The target is a Bacteroidota protein containing an Activator of Hsp90 ATPase homologue 1/2-like C-terminal domain. The site is a hydrophobic pocket between its strands and a helix, rimmed by loops carrying aromatic and acidic side chains.

Target sequence: MSEGKYVKQSYQFNASVADVWDALINPEKTRQYMFGCDPVTGWIPGEALDWVGAEDGITYVKGKLVQFDPPFIFSMTTYDPSAPIQDDYHVVGEYKLSHENGITTMEISQGDFSKVTNGDERFEEAKKSWKSAMEVFRKVVES

The binder is a 113-residue nanobody, which starts as: QVQLQESGGGLVQAGGSLRLSCAASGNISSIPSMGWYRQAPGKEREFVAAIDILALINYADSVKGRFTISRDNAKNTVYLQMNSLKPEDTAVYYCASVKRDYWGQGTQVTVSS

Structure prediction before any mutation:
Amino acid sequence: MSEGKYVKQSYQFNASVADVWDALINPEKTRQYMFGCDPVTGWIPGEALDWVGAEDGITYVKGKLVQFDPPFIFSMTTYDPSAPIQDDYHVVGEYKLSHENGITTMEISQGDFSKVTNGDERFEEAKKSWKSAMEVFRKVVES
Amino acid sequence: QVQLQESGGGLVQAGGSLRLSCAASGNISSIPSMGWYRQAPGKEREFVAAIDILALINYADSVKGRFTISRDNAKNTVYLQMNSLKPEDTAVYYCASVKRDYWGQGTQVTVSS
């Protein structure tokens, strides 16, 4: 039985759920850990969510907002509109937040990489990339 | 402004391996897309591999399975691991952020039979 290929990581922050949530959706925050990109969307599930470079206005990643339940759940599909091969399936990224005793926990899930072109290599890169991004994210939310 | 600097080129026997590096400097903390292109004498520059945000990765058919692109975000560096090299891989290899039209100066890779 195939189990799929998902990156799953958990991070804890000494910050309120509101501050962690703001860093997920606020362009002034996302630019710091998402390569200078803004999430461009009307924040309505099912509608477009694009990642656009703040300095150049270029759309680097396209997708759809899948789930948006502030301040706890944010998930989206992602794909590269300029890729020479376009898969029918698009990888889903998801943040889930919870809060207890002054600590906010963020569960990150990204997949299914088994369903996309170059999925194994993308899976390994995604593990590294999240770790790297969350080091910056921590500084943003705990400052 | 951004500067891209390639390294790791050279002469290698067919079947061998090389690892190219591309270091980005200047105002570089926000380059979403990086890639490798190559140009053989008398030919047009062609796409080799690209890596984007959210782990989006693409390869040209001619290198898939032999070349691997990767990125070290802490060093703002992109790599191209080239295995099982063939004489037809001989070219100048350019690091690029094509969407922003930033290009390195190129590094020569020569694969001898």
């Amino acid at each position: 039985m195939s189990e799929g290929k998902y990156v799953k990581q958990s991070y804890q922050f000494n910050a309120s759920v509101a501050d962690v949530w703001d860093a997920l959706i606020n362009p002034e925050k996302t630019r710091q850990y998402m390569f200078g990109c803004d999430p461009v969307t009307g924040w309505i599930p099912g509608e477009a969510l694009d990642w656009v470079g703040a300095e150049d206005g270029i759309t680097y990643v396209k997708g759809k907002l899948v789930q948006f339940d502030p301040p706890f759940i944010f998930s989206m599909t992602t794909y590269d509109p300029s890729a020479p091969i376009q898969d029918d399936y698009h990888v889903v990224g998801e943040y889930k937040l919870s809060h207890e005793n002054g600590i906010t926990t963020m569960e990150i899930s990204q997949g299914d990489f088994s369903k996309v072109t170059n999925g194994d290599e993308r899976f390994e890169e995604a593990k590294k990339s999240w770790k790297s991004a969350m080091e910056v994210f921590r500084k943003v939310v705990e400052s | 402004q951004v500067q891209l600097q390639e390294s790791g080129g050279g002469l290698v026997q067919a079947g061998g391996s090389l690892r190219l590096s591309c270091a980005a400097s200047g105002n570089i903390s926000s380059i979403p897309s990086m890639g490798w292109y190559r140009q053989a004498p008398g030919k047009e520059r062609e796409f080799v591999a690209a890596i984007d945000i959210l782990a989006l990765i693409n390869y040209a058919d001619s290198v898939k399975g032999r070349f691997t692109i990767s990125r070290d975000n802490a060093k703002n560096t992109v790599y191209l691991q080239m295995n099982s090299l063939k004489p037809e891989d001989t070219a100048v290899y350019y690091c690029a952020s094509v969407k922003r039209d930033y290009w390195g100066q190129g590094t020569q890779v020569t694969v001898s039979s």

All structures and outcomes here are computed predictions, with no experimental confirmation. Numbering runs sequentially along each chain and follows no antibody scheme.

In the starting model, CDR2 sets Ile53, Leu54 and Leu56 around target Val61, while Ala55 and Ile57 lie along the helix at target Arg122 and Glu125. CDR1 rests on target Phe35 and Tyr60, and CDR3 reaches the acidic rim. Each variant is built on the working design, the best so far, and compared with it.

I51R+I57Q comes out far behind in the prediction. Both isoleucines lie against target Glu125, and Ile57 also touches Arg122 and makes a backbone hydrogen bond to Asn118. With two polar replacements the nanobody cannot be placed reliably, so lost packing along the helix is only a plausible explanation.

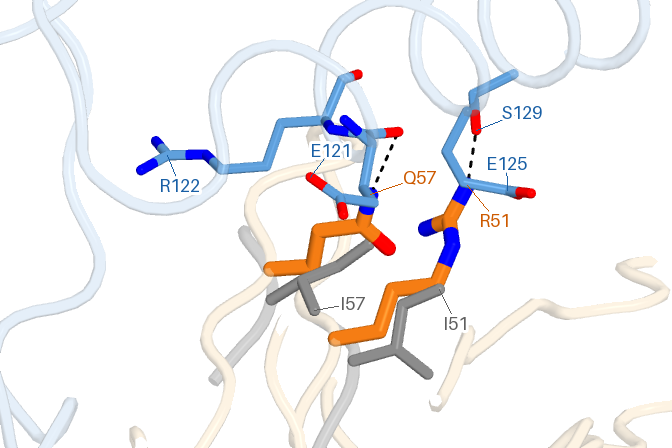
I57Q and I51R beside target Glu121, Arg122, Glu125 and Ser129, with old side chains gray, new ones orange and target residues blue. Throughout, dashed lines are the polar contacts of just the one model drawn; the text counts only contacts that most of the models share.

L54I+K99D is predicted to bind much more weakly. Leu54 reaches target Met34 and Trp51 in the pocket; isoleucine, branching nearer the backbone, loses both and picks up Tyr79. Asp99 gives up the lysine's salt bridge to target Asp80 and hydrogen bond to Ser82. Poorer filling and the charge reversal could each contribute.

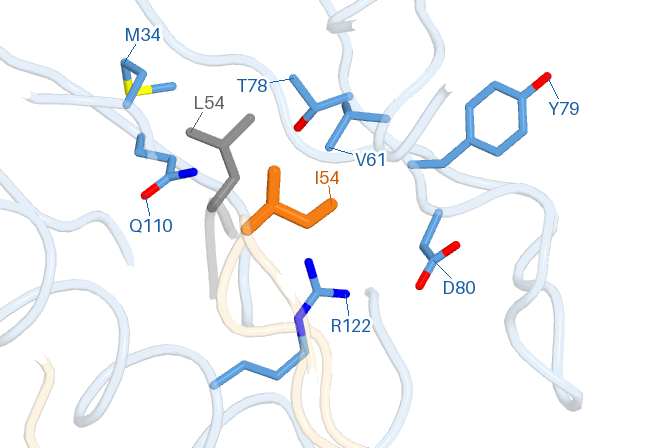
L54I among target Met34, Val61, Thr78 and Tyr79.

For I51T+A55E, predicted affinity is far lower. Thr51 loses the contact with target Glu125. Glu55 gains a hydrogen bond to target Ser129 but lacks the alanine's backbone bond to Arg122, and it sets one acid against another at Glu125, which is probably costly.

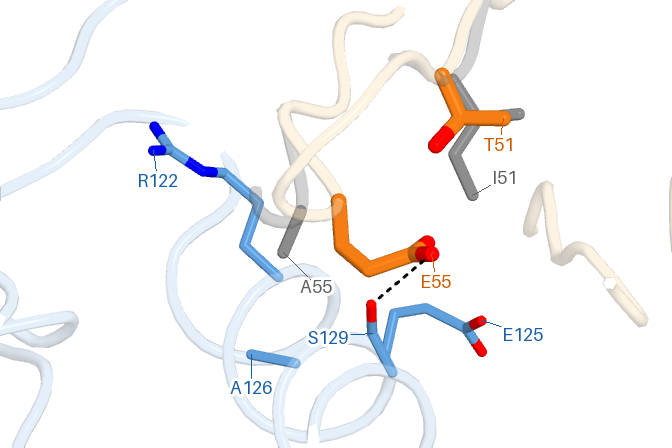
A55E and I51T with target Arg122, Glu125, Ala126 and Ser129.

L56Q+Y59T is predicted to be harmful. Leu56 lies against target Val61, Tyr79 and Asp80. Of these, glutamine keeps only Tyr79, and it hydrogen-bonds to Arg122 while binder Ala55 loses its own bond to that arginine. Thr59 no longer reaches target Glu121 and only grazes Asn118. The new polar contact apparently does not repay the lost packing.

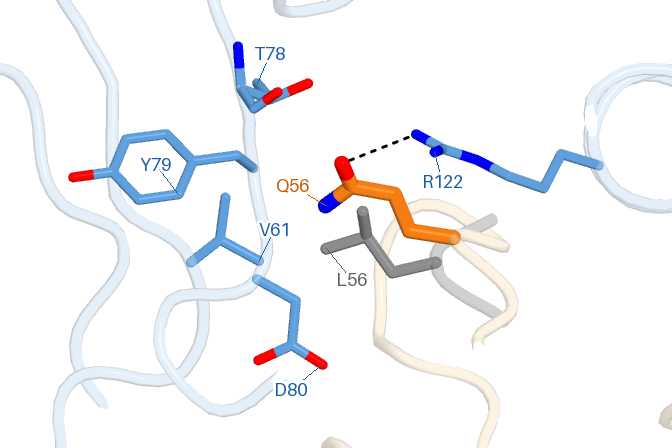
L56Q near target Val61, Tyr79, Asp80 and Arg122.

P32F+I57E is expected to be a much weaker binder. The compact Pro32 fits against target Phe35, Cys37 and Tyr60, where phenylalanine may be too large, and Glu57 would sit close to target Glu125. The model settles on no dependable arrangement, so both ideas rest on the starting structure.

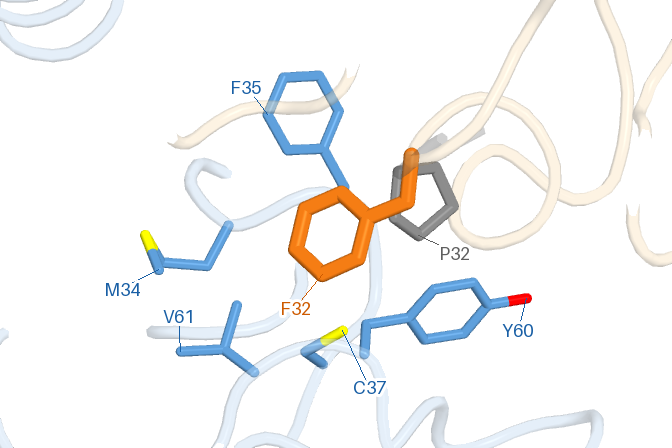
P32F with target Phe35, Cys37 and Tyr60.

S29V+I57R also falls far behind in the prediction, again without a trustworthy placement. Ser29 has no consistent contact with the target, so suspicion falls on position 57, where arginine would replace a hydrophobic side chain beside target Arg122. Still, the two changes are not tested separately.

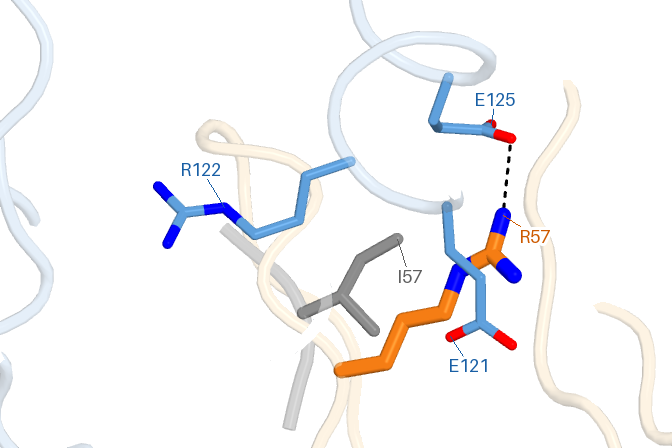
I57R beside target Glu121, Arg122 and Glu125.

P32H+L56F is predicted to bind more weakly. His32 keeps target Tyr60 but trades Phe35 and Cys37 for Val61, while Phe56 moves from Val61 and Tyr79 toward Ala83 and Arg122. New hydrogen bonds form to target Glu55 and Ser129, yet binder Ser30 and Ser33 lose their packing and Ile53 leaves target Trp51. The larger rings seem to shift both loops.

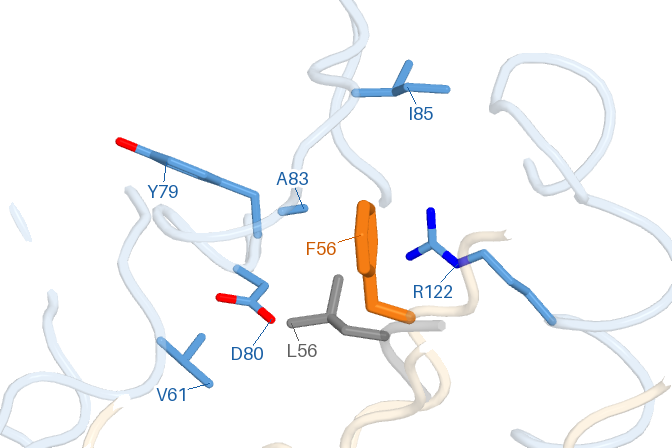
L56F among target Val61, Tyr79, Asp80, Ala83 and Arg122.

N27R+P32Y lowers predicted affinity. Arg27 only brushes target Glu55, as the asparagine does. Tyr32 retains just a glancing contact with target Phe35, and binder Ile53 again comes off target Trp51. Together with phenylalanine and histidine, this suggests that position 32 has little room for an aromatic ring, or needs proline to shape the loop.

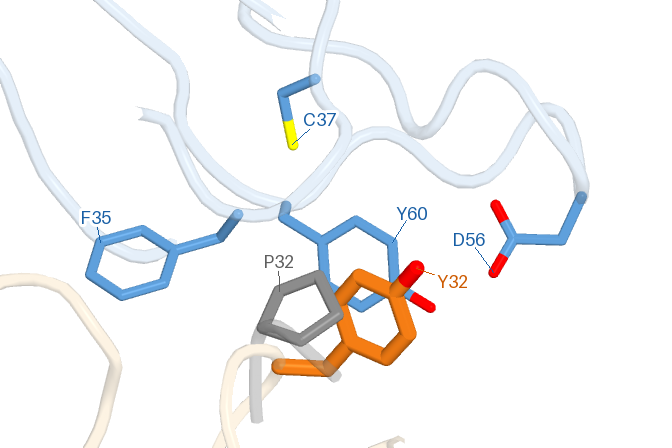
P32Y near target Phe35, Cys37, Asp56 and Tyr60.

L54E+I57K is predicted to be very harmful. No reliable complex emerges, so there are no new contacts to read. In the original orientation, Glu54 would bury a charge among target Met34, Trp51 and Val61, and Lys57 would approach target Arg122. Either is likely to be unfavorable.

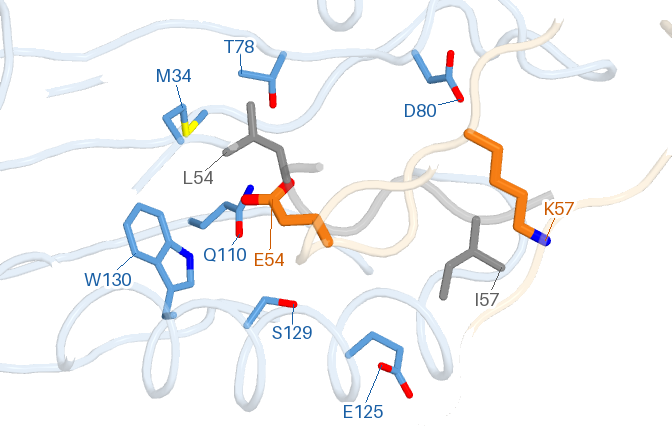
L54E and I57K with target Met34, Thr78, Gln110, Glu125 and Trp130.

With L56E+I57G, predicted affinity is again far lower, and the nanobody's position is uncertain. Glu56 would bring an acid to target Asp80 in place of the leucine's packing. Glycine removes the side chain that lies on target Arg122 and Glu125, and may loosen the loop as well.

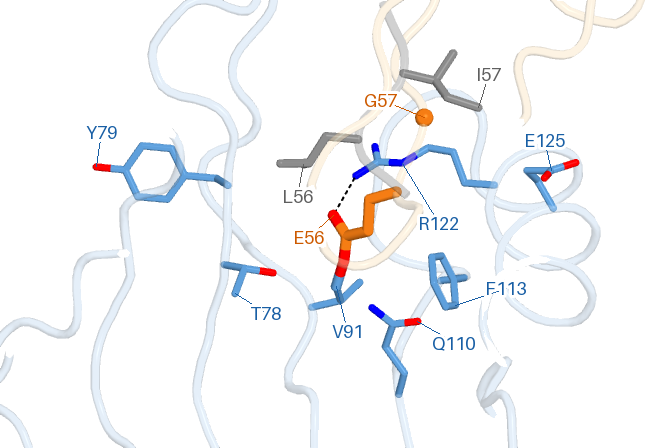
L56E and I57G with target Thr78, Tyr79, Arg122 and Glu125.

N27R+I51Y comes out behind in the prediction. Arg27 now forms a salt bridge with target Glu55, and Tyr51 exchanges packing on target Glu125 for a hydrogen bond to Ser129. The contacts do not readily explain the loss, though polar pairs at a rim often gain little over their interactions with water.

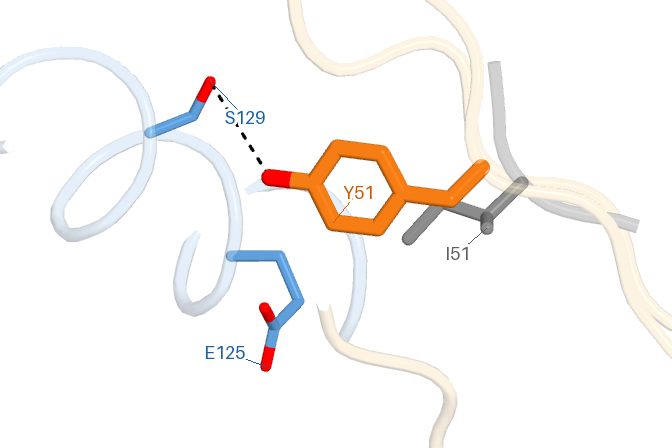
I51Y beside target Glu125 and Ser129.

L54F+V98R is predicted to bind more tightly and becomes the working design. Phe54 keeps the leucine's contacts with target Met34, Trp51, Val61 and Thr78, extends to Met76, and makes backbone hydrogen bonds to Gln110 and Arg122. Where Val98 has no lasting contact, Arg98 forms a salt bridge with target Asp80 and hydrogen bonds with Ser82. Binder Leu56 also gains contact with target Arg122. A fuller pocket and a complementary charge at the rim may both help, but their shares cannot be separated.

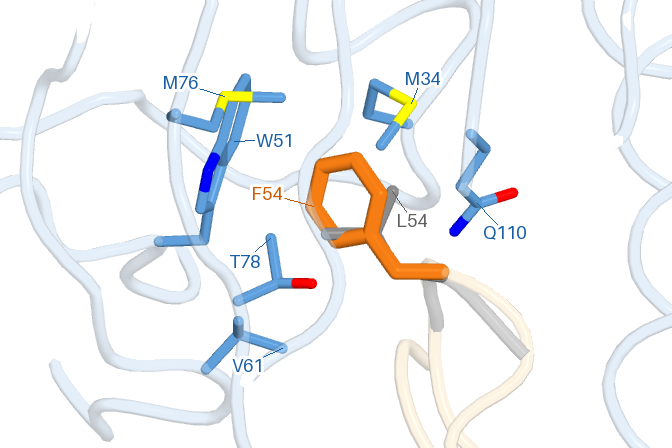
L54F among target Met34, Trp51, Val61, Met76, Thr78 and Gln110.

S30L+I53F is predicted to be harmless but no better, and is not kept. Leu30 rests on target Glu55, which the serine only skims. Phe53 retains the isoleucine's contacts with target Phe35, Cys37, Trp51 and Val61 and adds Met34, while binder Phe54 loses its bond to target Gln110. The gains and the loss may cancel.

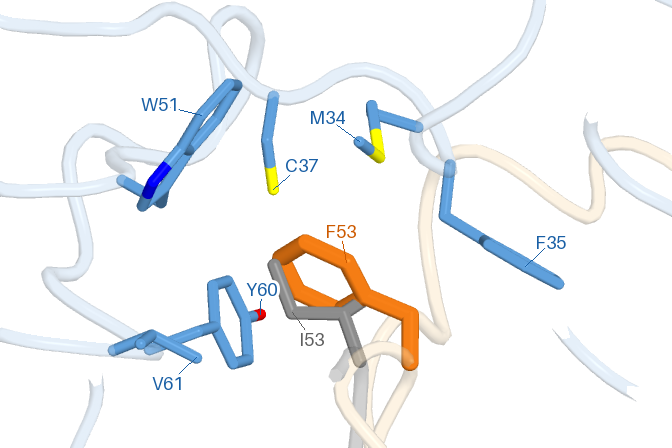
I53F with target Met34, Phe35, Cys37, Trp51 and Val61.

D52W+R98Y is expected to be a weaker binder. Trp52 removes an acid from beside target Asp80, lies against that residue and Tyr60, and hydrogen-bonds to the Tyr60 backbone. Tyr98 also touches Tyr60, but gives up the arginine's links to target Asp80 and Ser82. That loss may dominate, or the tryptophan may crowd its neighbors, since binder Leu56 and Asn58 both lose some packing.

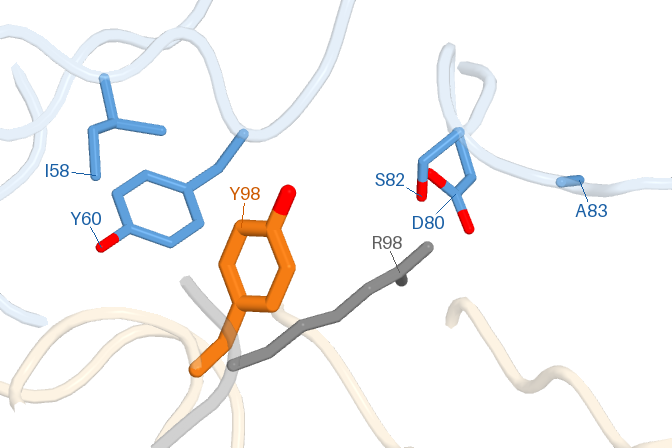
R98Y near target Tyr60, Asp80 and Ser82.

S30L+D52N comes out ahead in the prediction, and both changes join the working design. Asn52 is about the size of the aspartate but neutral, replacing a like-charge approach to target Asp80 with hydrogen bonds to Asp80 and the Tyr60 backbone. Leu30 turns a faint touch on target Phe35 into proper packing. Nearby, binder Arg98 trades a bond to target Ser82 for one to the Thr59 backbone, binder Asn58 loses a bond to Asp80, and binder Ile57 leaves target Glu121. Relief of repulsion is an attractive explanation, since S30L brings no net gain alongside I53F, but neither change is tested alone.

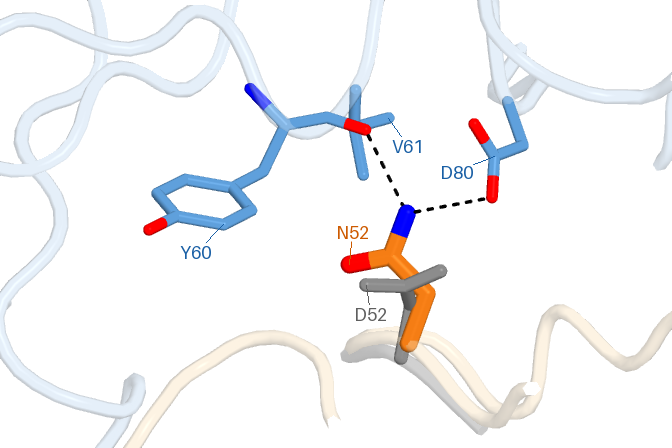
D52N beside target Tyr60, Val61 and Asp80.

L56R+N58H is predicted to bind far more weakly. Arg56 gains a hydrogen bond to the backbone of target Thr78, but loses Val61 and puts its charge next to target Arg122. His58 lies on target Ala83 and Pro84 just as the asparagine does, which makes position 56 the likelier cause.

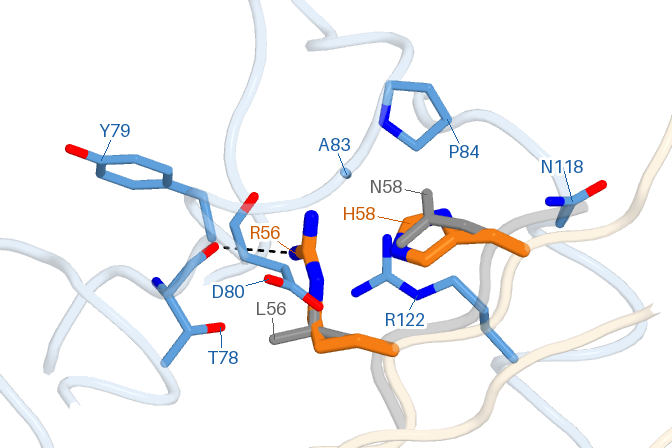
L56R and N58H with target Thr78, Asp80, Ala83, Pro84 and Arg122.

I31L+I53M leaves predicted affinity about level, and the working design stands. Position 31 only grazes target Phe35 with either side chain. Met53 swaps target Trp51 for Tyr60 and keeps its other partners. Gains elsewhere, including binder Asn27 bonding to target Glu55 and binder Ile28 touching Phe35, may offset Asn52 losing its bond to target Asp80 and Phe54 losing target Gln110 and Trp130.

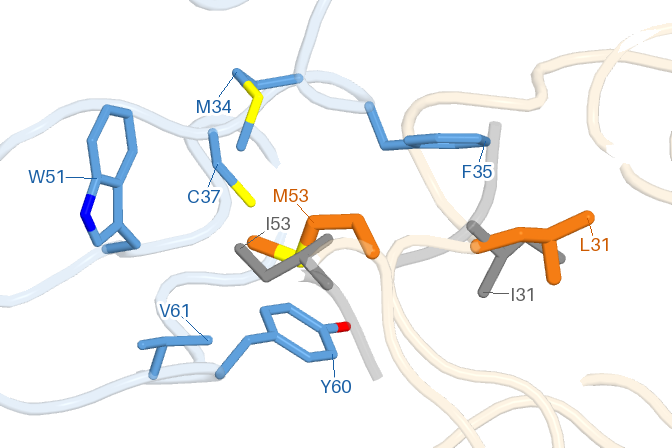
I53M and I31L near target Phe35, Cys37, Trp51, Tyr60 and Val61.

The best design overall carries S30L+D52N+L54F+V98R. Its interface is modelled with confidence, and it is expected to be a much stronger binder than the starting nanobody.

Final sequence: QVQLQESGGGLVQAGGSLRLSCAASGNISLIPSMGWYRQAPGKEREFVAAINIFALINYADSVKGRFTISRDNAKNTVYLQMNSLKPEDTAVYYCASRKRDYWGQGTQVTVSS

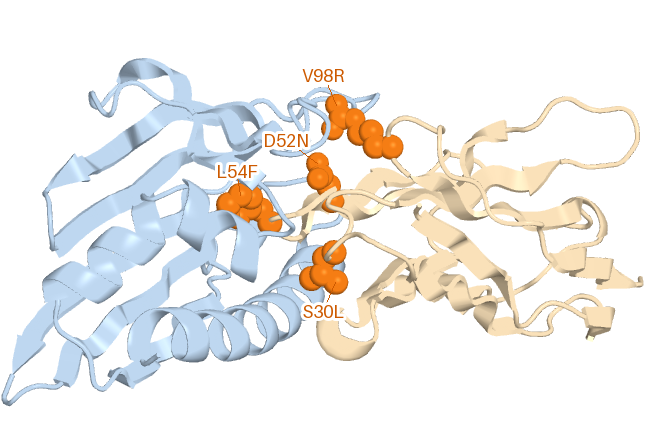
The whole final complex, with the target pale blue, the binder pale orange and the side chains of S30L+D52N+L54F+V98R as orange spheres.

Against this target, the predictions favor a hydrophobic CDR2 that fills the pocket. Binder position 54 is central: phenylalanine there reaches target Met34, Trp51, Val61, Met76, Thr78 and Trp130, whereas variants with isoleucine or glutamate fall far behind. Position 53 appears more forgiving, accepting isoleucine, phenylalanine or methionine. At the acidic rim around target Asp80, the favored combination is a neutral hydrogen-bonding asparagine at 52 and an arginine at 98. On the Phe35 side, it is a compact proline at 32 with leucine at 30.

The predictions also favor keeping binder Ile51, Ala55, Leu56 and Ile57 against the helix and neighboring strands. Every variant that replaces Ile57 loses a reliable placement, and polar, charged and aromatic replacements of Leu56 all occur in variants that fall behind. Because the changes come in pairs, these preferences remain inferences. They argue against charges at 54 through 57, aromatic rings at 32, acids facing target Asp80, and giving up hydrophobic packing for an extra hydrogen bond.